Client: The target is YueE, a putative phosphohydrolase from Bacillus subtilis. The site is a mostly helical surface where charged and nonpolar side chains mix, and the binder is a nanobody, numbered sequentially along its chain.

Target: MRKVTLMDVFTHPIAQKYLQRSGVAHAIACAYHAYRLSVKADINPDLAAKAALLHDIGHYEWYTDGKWDYEKYKRNDIHAIKGAERAHKLLIRLGEEPKAAKEIALAILLHTDSYLPEGELDKNTLQQIVKKADELDEEPGGHHHYRQIDPSTARKKIEKLDQLIDQAQASVIKPV

Starting binder: EVQLVESGGGVVQPGGSLRLSCAASGFTIRNYFLYWYRQAAGIERELIASIFLRRLTKYVDSVKGRFTISRDNSENTMYLQMNSLRAEDTGLYYCAAESYGSVSGYDEDSIDYWGQGTLVTVSS

Consultant: The structures and effects we discuss are all computed, so they are plausible but unconfirmed by measurement. At the start, binder E98 in CDR3 forms salt bridges with target R36 and K40, while binder F33, F52 and Y100 lay their rings against the site.

Client: Does N31->L/F52->L/R54->N make the nanobody bind better?

Consultant: No, predicted binding is far worse. In CDR1, N31 normally hydrogen-bonds to target K132. In CDR2, F52 rests on target K40 and A41, and R54 pairs with target E120. The design gives up a polar amide, a ring and a charge together, and it cannot be placed reliably, so the blame stays shared.

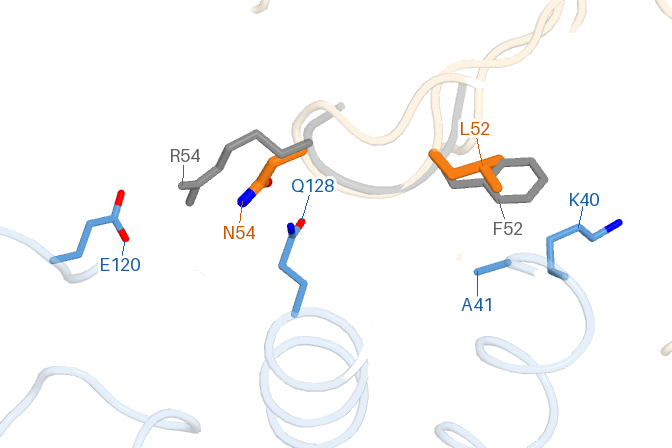
F52->L/R54->N near target K40, A41 and E120, with old side chains gray, new ones orange and target residues blue. Each close-up shows one of several predicted models, with close polar atoms joined by dashes; the text goes by what most predictions agree on, which may be fewer bonds.

Client: Does R30->Q/N31->Y/F33->W, all in CDR1, favour or disfavour binding?

Consultant: It strongly disfavours predicted binding. In the starting binder, R30 grazes target K132, N31 bonds to that lysine, and F33 lies against target L37 and K40. The larger rings may crowd the interface, but no dependable pose shows which substitution matters.

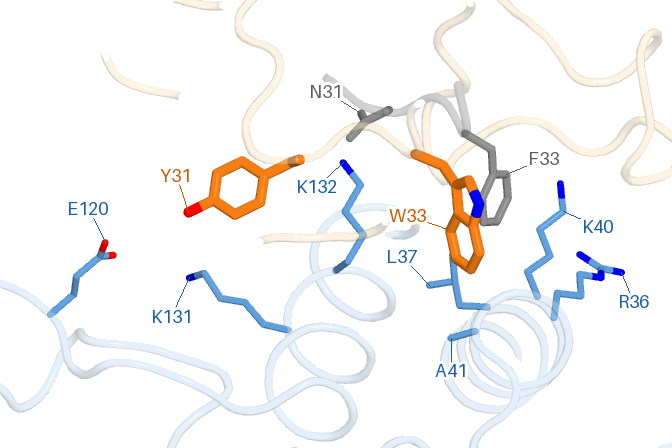
N31->Y/F33->W with target L37, K40 and K132.

Client: Is N31->M alone beneficial, detrimental or neutral?

Consultant: Neutral, by prediction. Methionine trades the hydrogen bond for packing against target K132 and L136. Elsewhere, binder R55 gains a salt bridge to target D122, while binder L53 leaves target K132. Gains and losses seem to cancel, and the starting binder remains the running best.

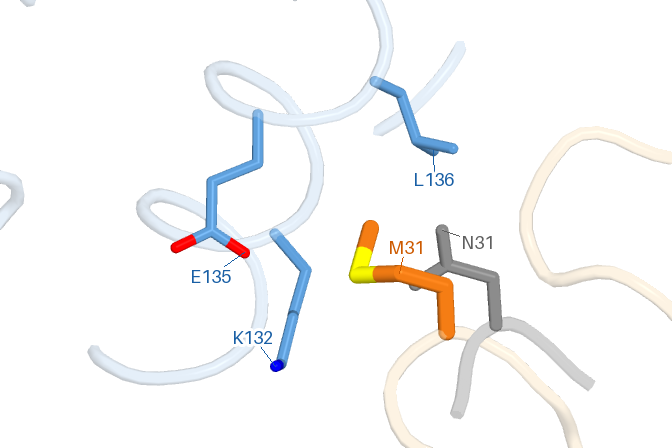
N31->M beside target K132, E135 and L136.

Client: If we introduce G101->E in CDR3, should we expect improvement?

Consultant: No, expect a decline. The glycine lightly touches target H33, R36 and L136. An acid near arginine sounds attractive, but glutamate may be too long or too charged beside the leucine. With the pose uncertain, that is only an inference.

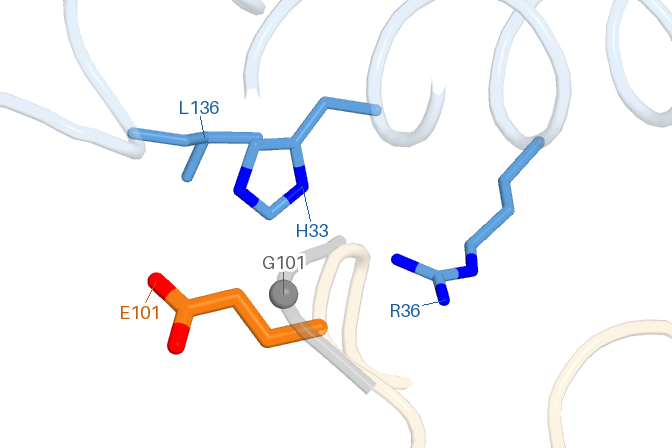
G101->E with target H33, R36 and L136.

Client: How would binding shift with E98->N?

Consultant: It is predicted to weaken greatly, leaving no convincing pose. Binder E98 bridges the positive charges of target R36 and K40. Asparagine is shorter and neutral, so this single substitution suggests that the acid's charge, reach or both are central.

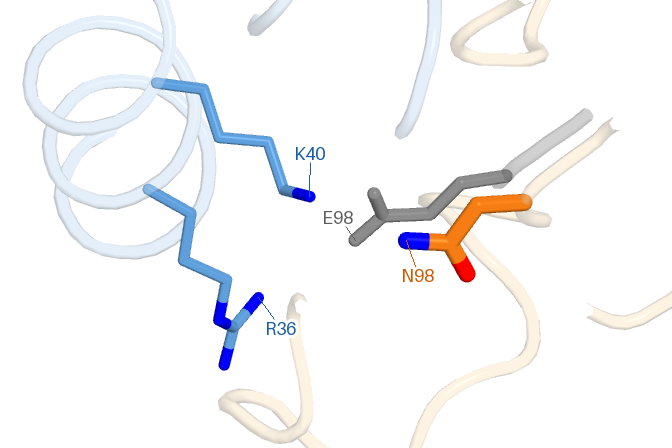
E98->N beside target R36 and K40.

Client: What would you expect from L56->I/K58->Y/Y100->F?

Consultant: Expect much weaker binding. In the running best, CDR2's L56 contacts target A41 and T125, and K58 bonds to target D42 and the backbone of target K40. Binder Y100 packs against target L37, K132 and L136. Losing the lysine's salt bridge could hurt, as could altered branching or the missing hydroxyl, but there is no trustworthy pose and the causes remain entangled.

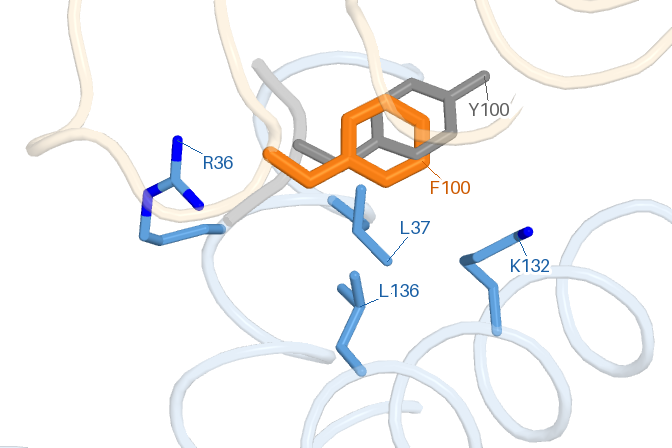
Y100->F among target R36, L37, K132 and L136.

Client: Does E98->W/Y106->G improve binding?

Consultant: No, modelled binding is far worse, and the placement is unreliable. Tryptophan cannot replace the salt bridges to target R36 and K40, which fits the asparagine result. Binder Y106 only brushes target Y32, Y35 and L164, though glycine there could also loosen CDR3.

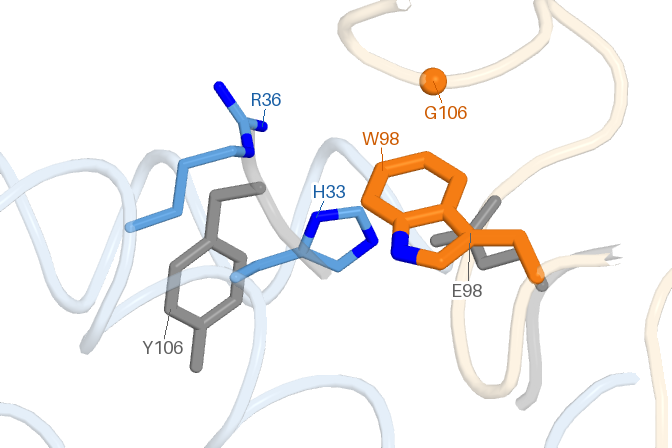
E98->W/Y106->G near target H33 and R36, with the old binder overlaid on the new pose.

Client: Is R54->K/S102->E favourable for binding?

Consultant: It is predicted to be unfavourable. Lysine preserves the salt bridge to target E120, while E102 in CDR3 loses serine's light touch on target R36. Some contacts appear elsewhere, but binder S99 loses its backbone hydrogen bond to that arginine. Disturbance of CDR3 is possible, though neither substitution is isolated.

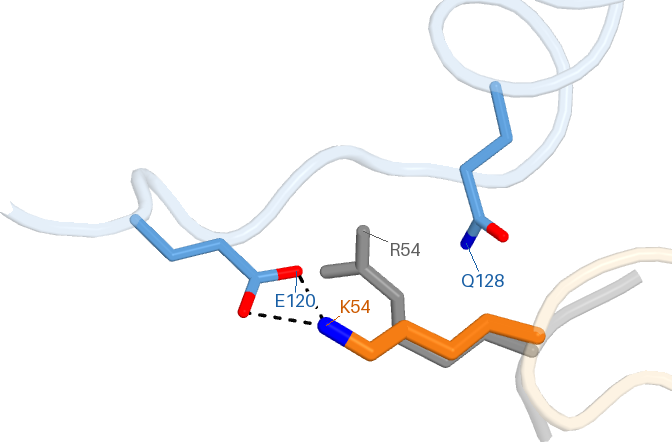
R54->K beside target E120 and Q128.

Client: Which label suits F52->V/R54->Y: beneficial, detrimental or neutral?

Consultant: Detrimental, in the predictions. Valine still reaches target K40 but loses target A41, and tyrosine gives up the salt bridge to target E120 without finding a steady partner. The smaller side chain at 52 may cover its patch less well, although either substitution could be responsible.

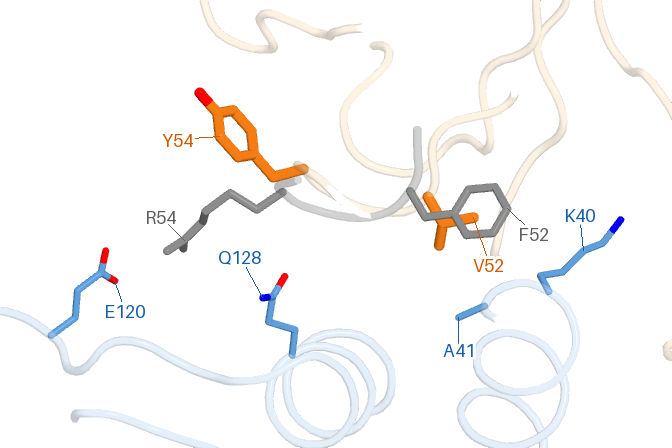
F52->V/R54->Y with target K40, A41 and E120.

Client: Should we expect G105->W to improve the binder?

Consultant: No, expect no meaningful change. This CDR3 glycine has no stable partner, whereas tryptophan leans on target Y32. Binder L47 and L53 also gain packing, yet the extra contact brings no evident benefit, and the substitution is not kept.

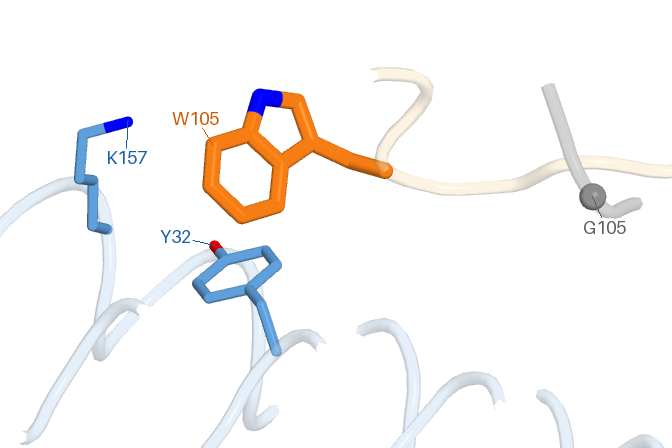
G105->W near target Y32 and K157, with the old binder overlaid on the new pose.

Client: How would binding shift with G105->Y instead?

Consultant: Predicted binding hardly shifts. Tyrosine meets target Y32 and H33, and binder S104 and D109 engage target R36. The contacts do not explain why this fails to help. The starting binder is still the running best.

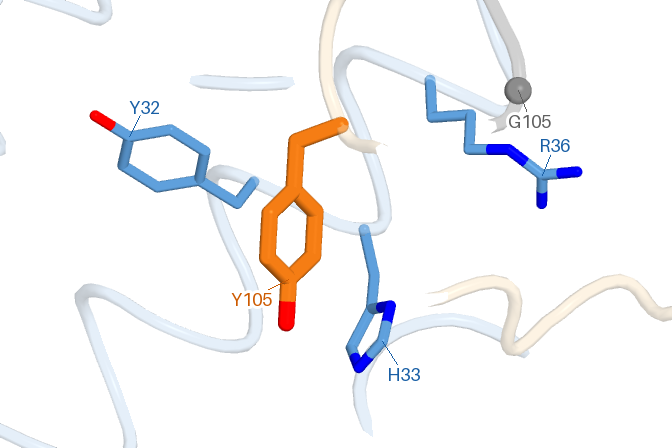
G105->Y near target Y32, H33 and R36, with the old binder overlaid on the new pose.

Client: What would you expect from G101->T?

Consultant: Expect slightly stronger binding, probably, and this becomes the running best. Like glycine, threonine only skims target H33, R36 and L136, while binder L53 gains packing on target I129. A small, neutral, branched residue may steady the loop where the longer, charged glutamate does not fit.

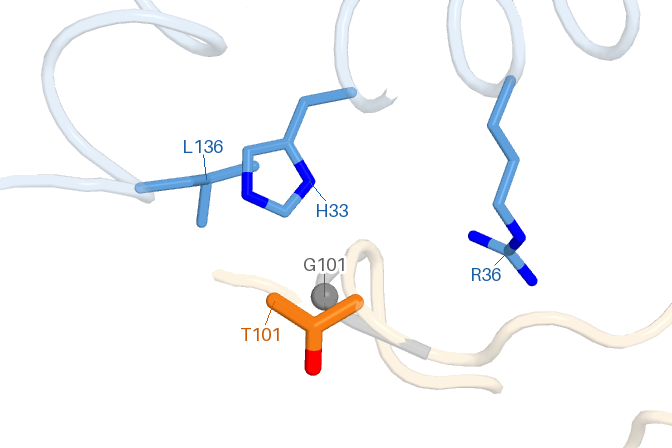
G101->T with target H33, R36 and L136.

Client: Does adding R54->E/R55->K make it bind better?

Consultant: Yes, predicted binding goes up, and both substitutions carry forward. In the T101 design, binder R54 has a salt bridge to target D122 and a backbone hydrogen bond to target Q128, and R55 grazes both. Afterwards, E54 merely brushes target Q128, K55 has no steady partner, and L53 leaves target I129. Those losses do not explain the gain. Less positive charge may suit a site rich in lysine and arginine.

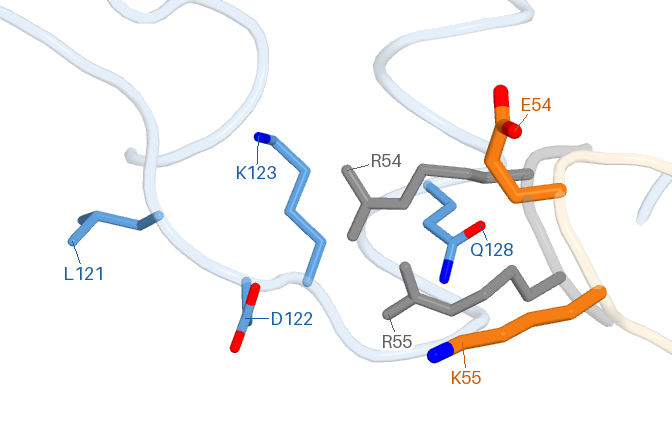
R54->E/R55->K near target D122, K123 and Q128.

Client: Does V103->D/G105->S/Y106->P favour or disfavour binding?

Consultant: It slightly favours modelled binding, giving a new running best. Binder Y106 has no steady contact beforehand, whereas proline nestles against target Y35, R36, V39 and K40. D103 loses valine's faint touch on target R36, and position 105 remains without a partner. Binder T101 now packs against target L136, and binder E108 and D109 bond to target K40. Proline may shape CDR3 helpfully, but the credit belongs to the three together.

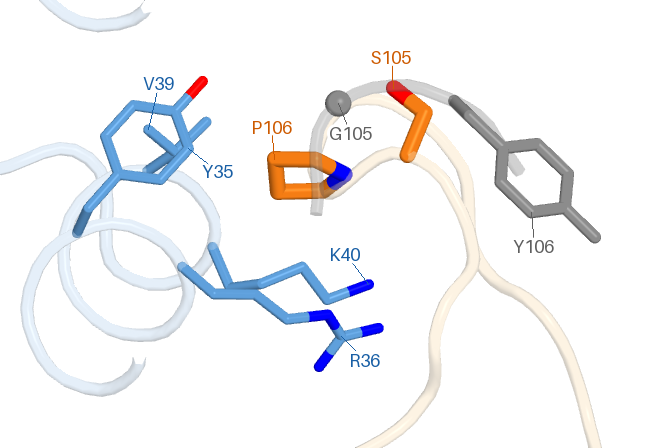
G105->S/Y106->P with target Y35, R36, V39 and K40, the old binder overlaid on the new pose.

Client: Would you call S104->P beneficial, detrimental or neutral?

Consultant: Neutral, as computed, so serine stays. Proline exchanges a hydrogen bond to target R36 for packing on target R36 and V39. Binder D103 gains a salt bridge to that arginine as E98 loses its own, and binder K58 parts from target D42. It looks like an even trade.

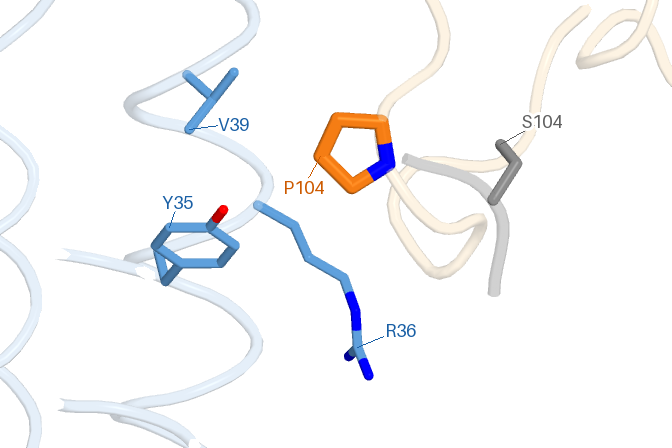
S104->P near target Y35, R36 and V39, with the old binder overlaid on the new pose.

Client: If we introduce L56->N, should the binder improve?

Consultant: No, expect a slight decline. Asparagine keeps the contact with target A41 and adds a hydrogen bond to its backbone, but binder S99 and S102 lose backbone bonds to target R36. The new bond may not repay the cost of stripping water from an amide.

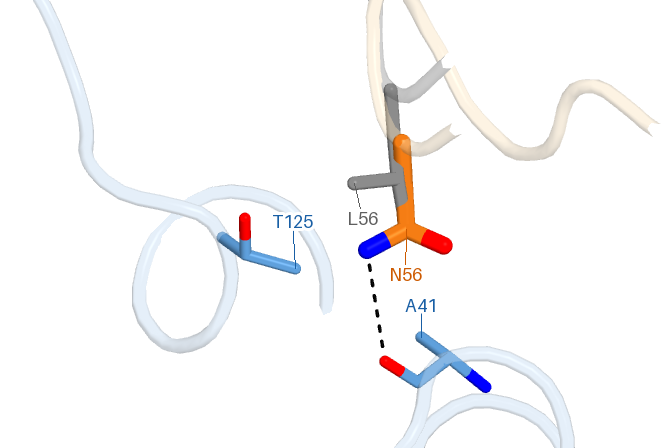
L56->N beside target A41 and T125.

Client: How would binding shift with D107->S?

Consultant: It is predicted to weaken. The aspartate only grazes target V39, and serine has no lasting contact. However, binder E98 and S99 lose their bonds to target R36, and T101 loses its packing on target L136. D107 may therefore support the shape of CDR3 or supply useful negative charge.

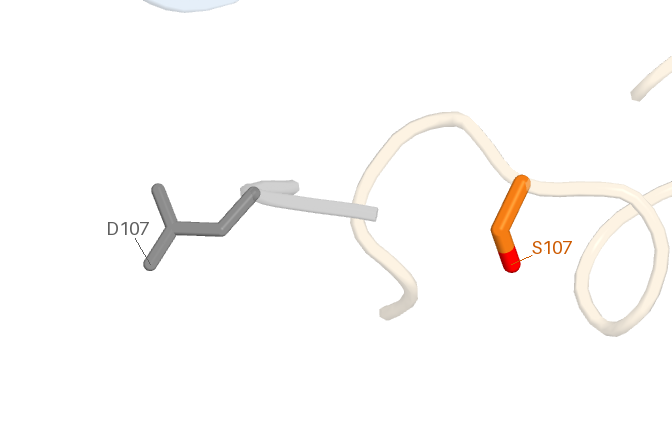
D107->S, with the old binder overlaid on the new pose and no target residue close enough to draw.

Client: What would you expect from R30->S/D107->S?

Consultant: Expect weaker binding, likely. Serine at 30 removes a positive charge close to target K132, and CDR2 gains contacts with target D122, Q128 and I129. Yet binder E98 and S99 again lose their bonds to target R36, and F52 leaves target K40. Relieving the repulsion apparently cannot make up for D107->S.

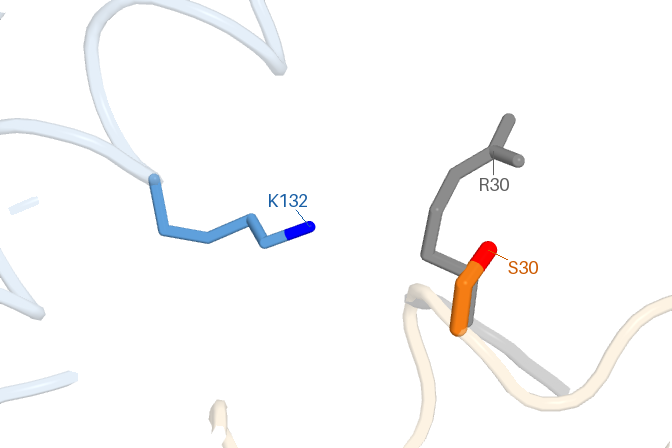
R30->S beside target K132.

Client: Which design comes out best overall?

Consultant: The one carrying R54->E/R55->K/G101->T/V103->D/G105->S/Y106->P. Its predicted binding is far better than the starting binder's, with moderate confidence in the modelled interface.

Final binder: EVQLVESGGGVVQPGGSLRLSCAASGFTIRNYFLYWYRQAAGIERELIASIFLEKLTKYVDSVKGRFTISRDNSENTMYLQMNSLRAEDTGLYYCAAESYTSDSSPDEDSIDYWGQGTLVTVSS

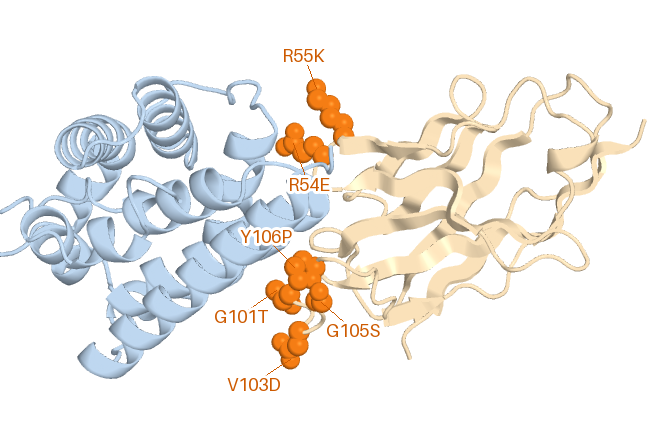
The whole final complex, with the target pale blue, the binder pale orange and side chains that differ from the start as orange spheres.

Client: So what does this target want from a binder?

Consultant: The predictions favour a CDR3 organised around target R36 and K40. The clearest requirement is glutamate at binder position 98, which pairs with both. Around it, binder S99, Y100, S102 and S104 hydrogen-bond to the arginine, while E108 and D109 engage the lysine. Threonine is modestly preferred at 101, aspartate at 107 helps despite little direct contact, and proline at 106 packs well in the company of D103 and S105.

The favoured design also keeps aromatic F33, F52 and Y100 over target L37, K40, K132 and L136, and binder K58 opposite target D42, although their individual importance is not isolated. Leucine suits position 56 beside target A41, and the less positive E54 and K55 pair is preferred to two arginines.

The predictions argue against removing the acids at 98 or 107, putting glutamate at 101, or changing several core contacts at once. Large rings at 105 add contact without predicted benefit, so judge a new contact by how the whole interface fares.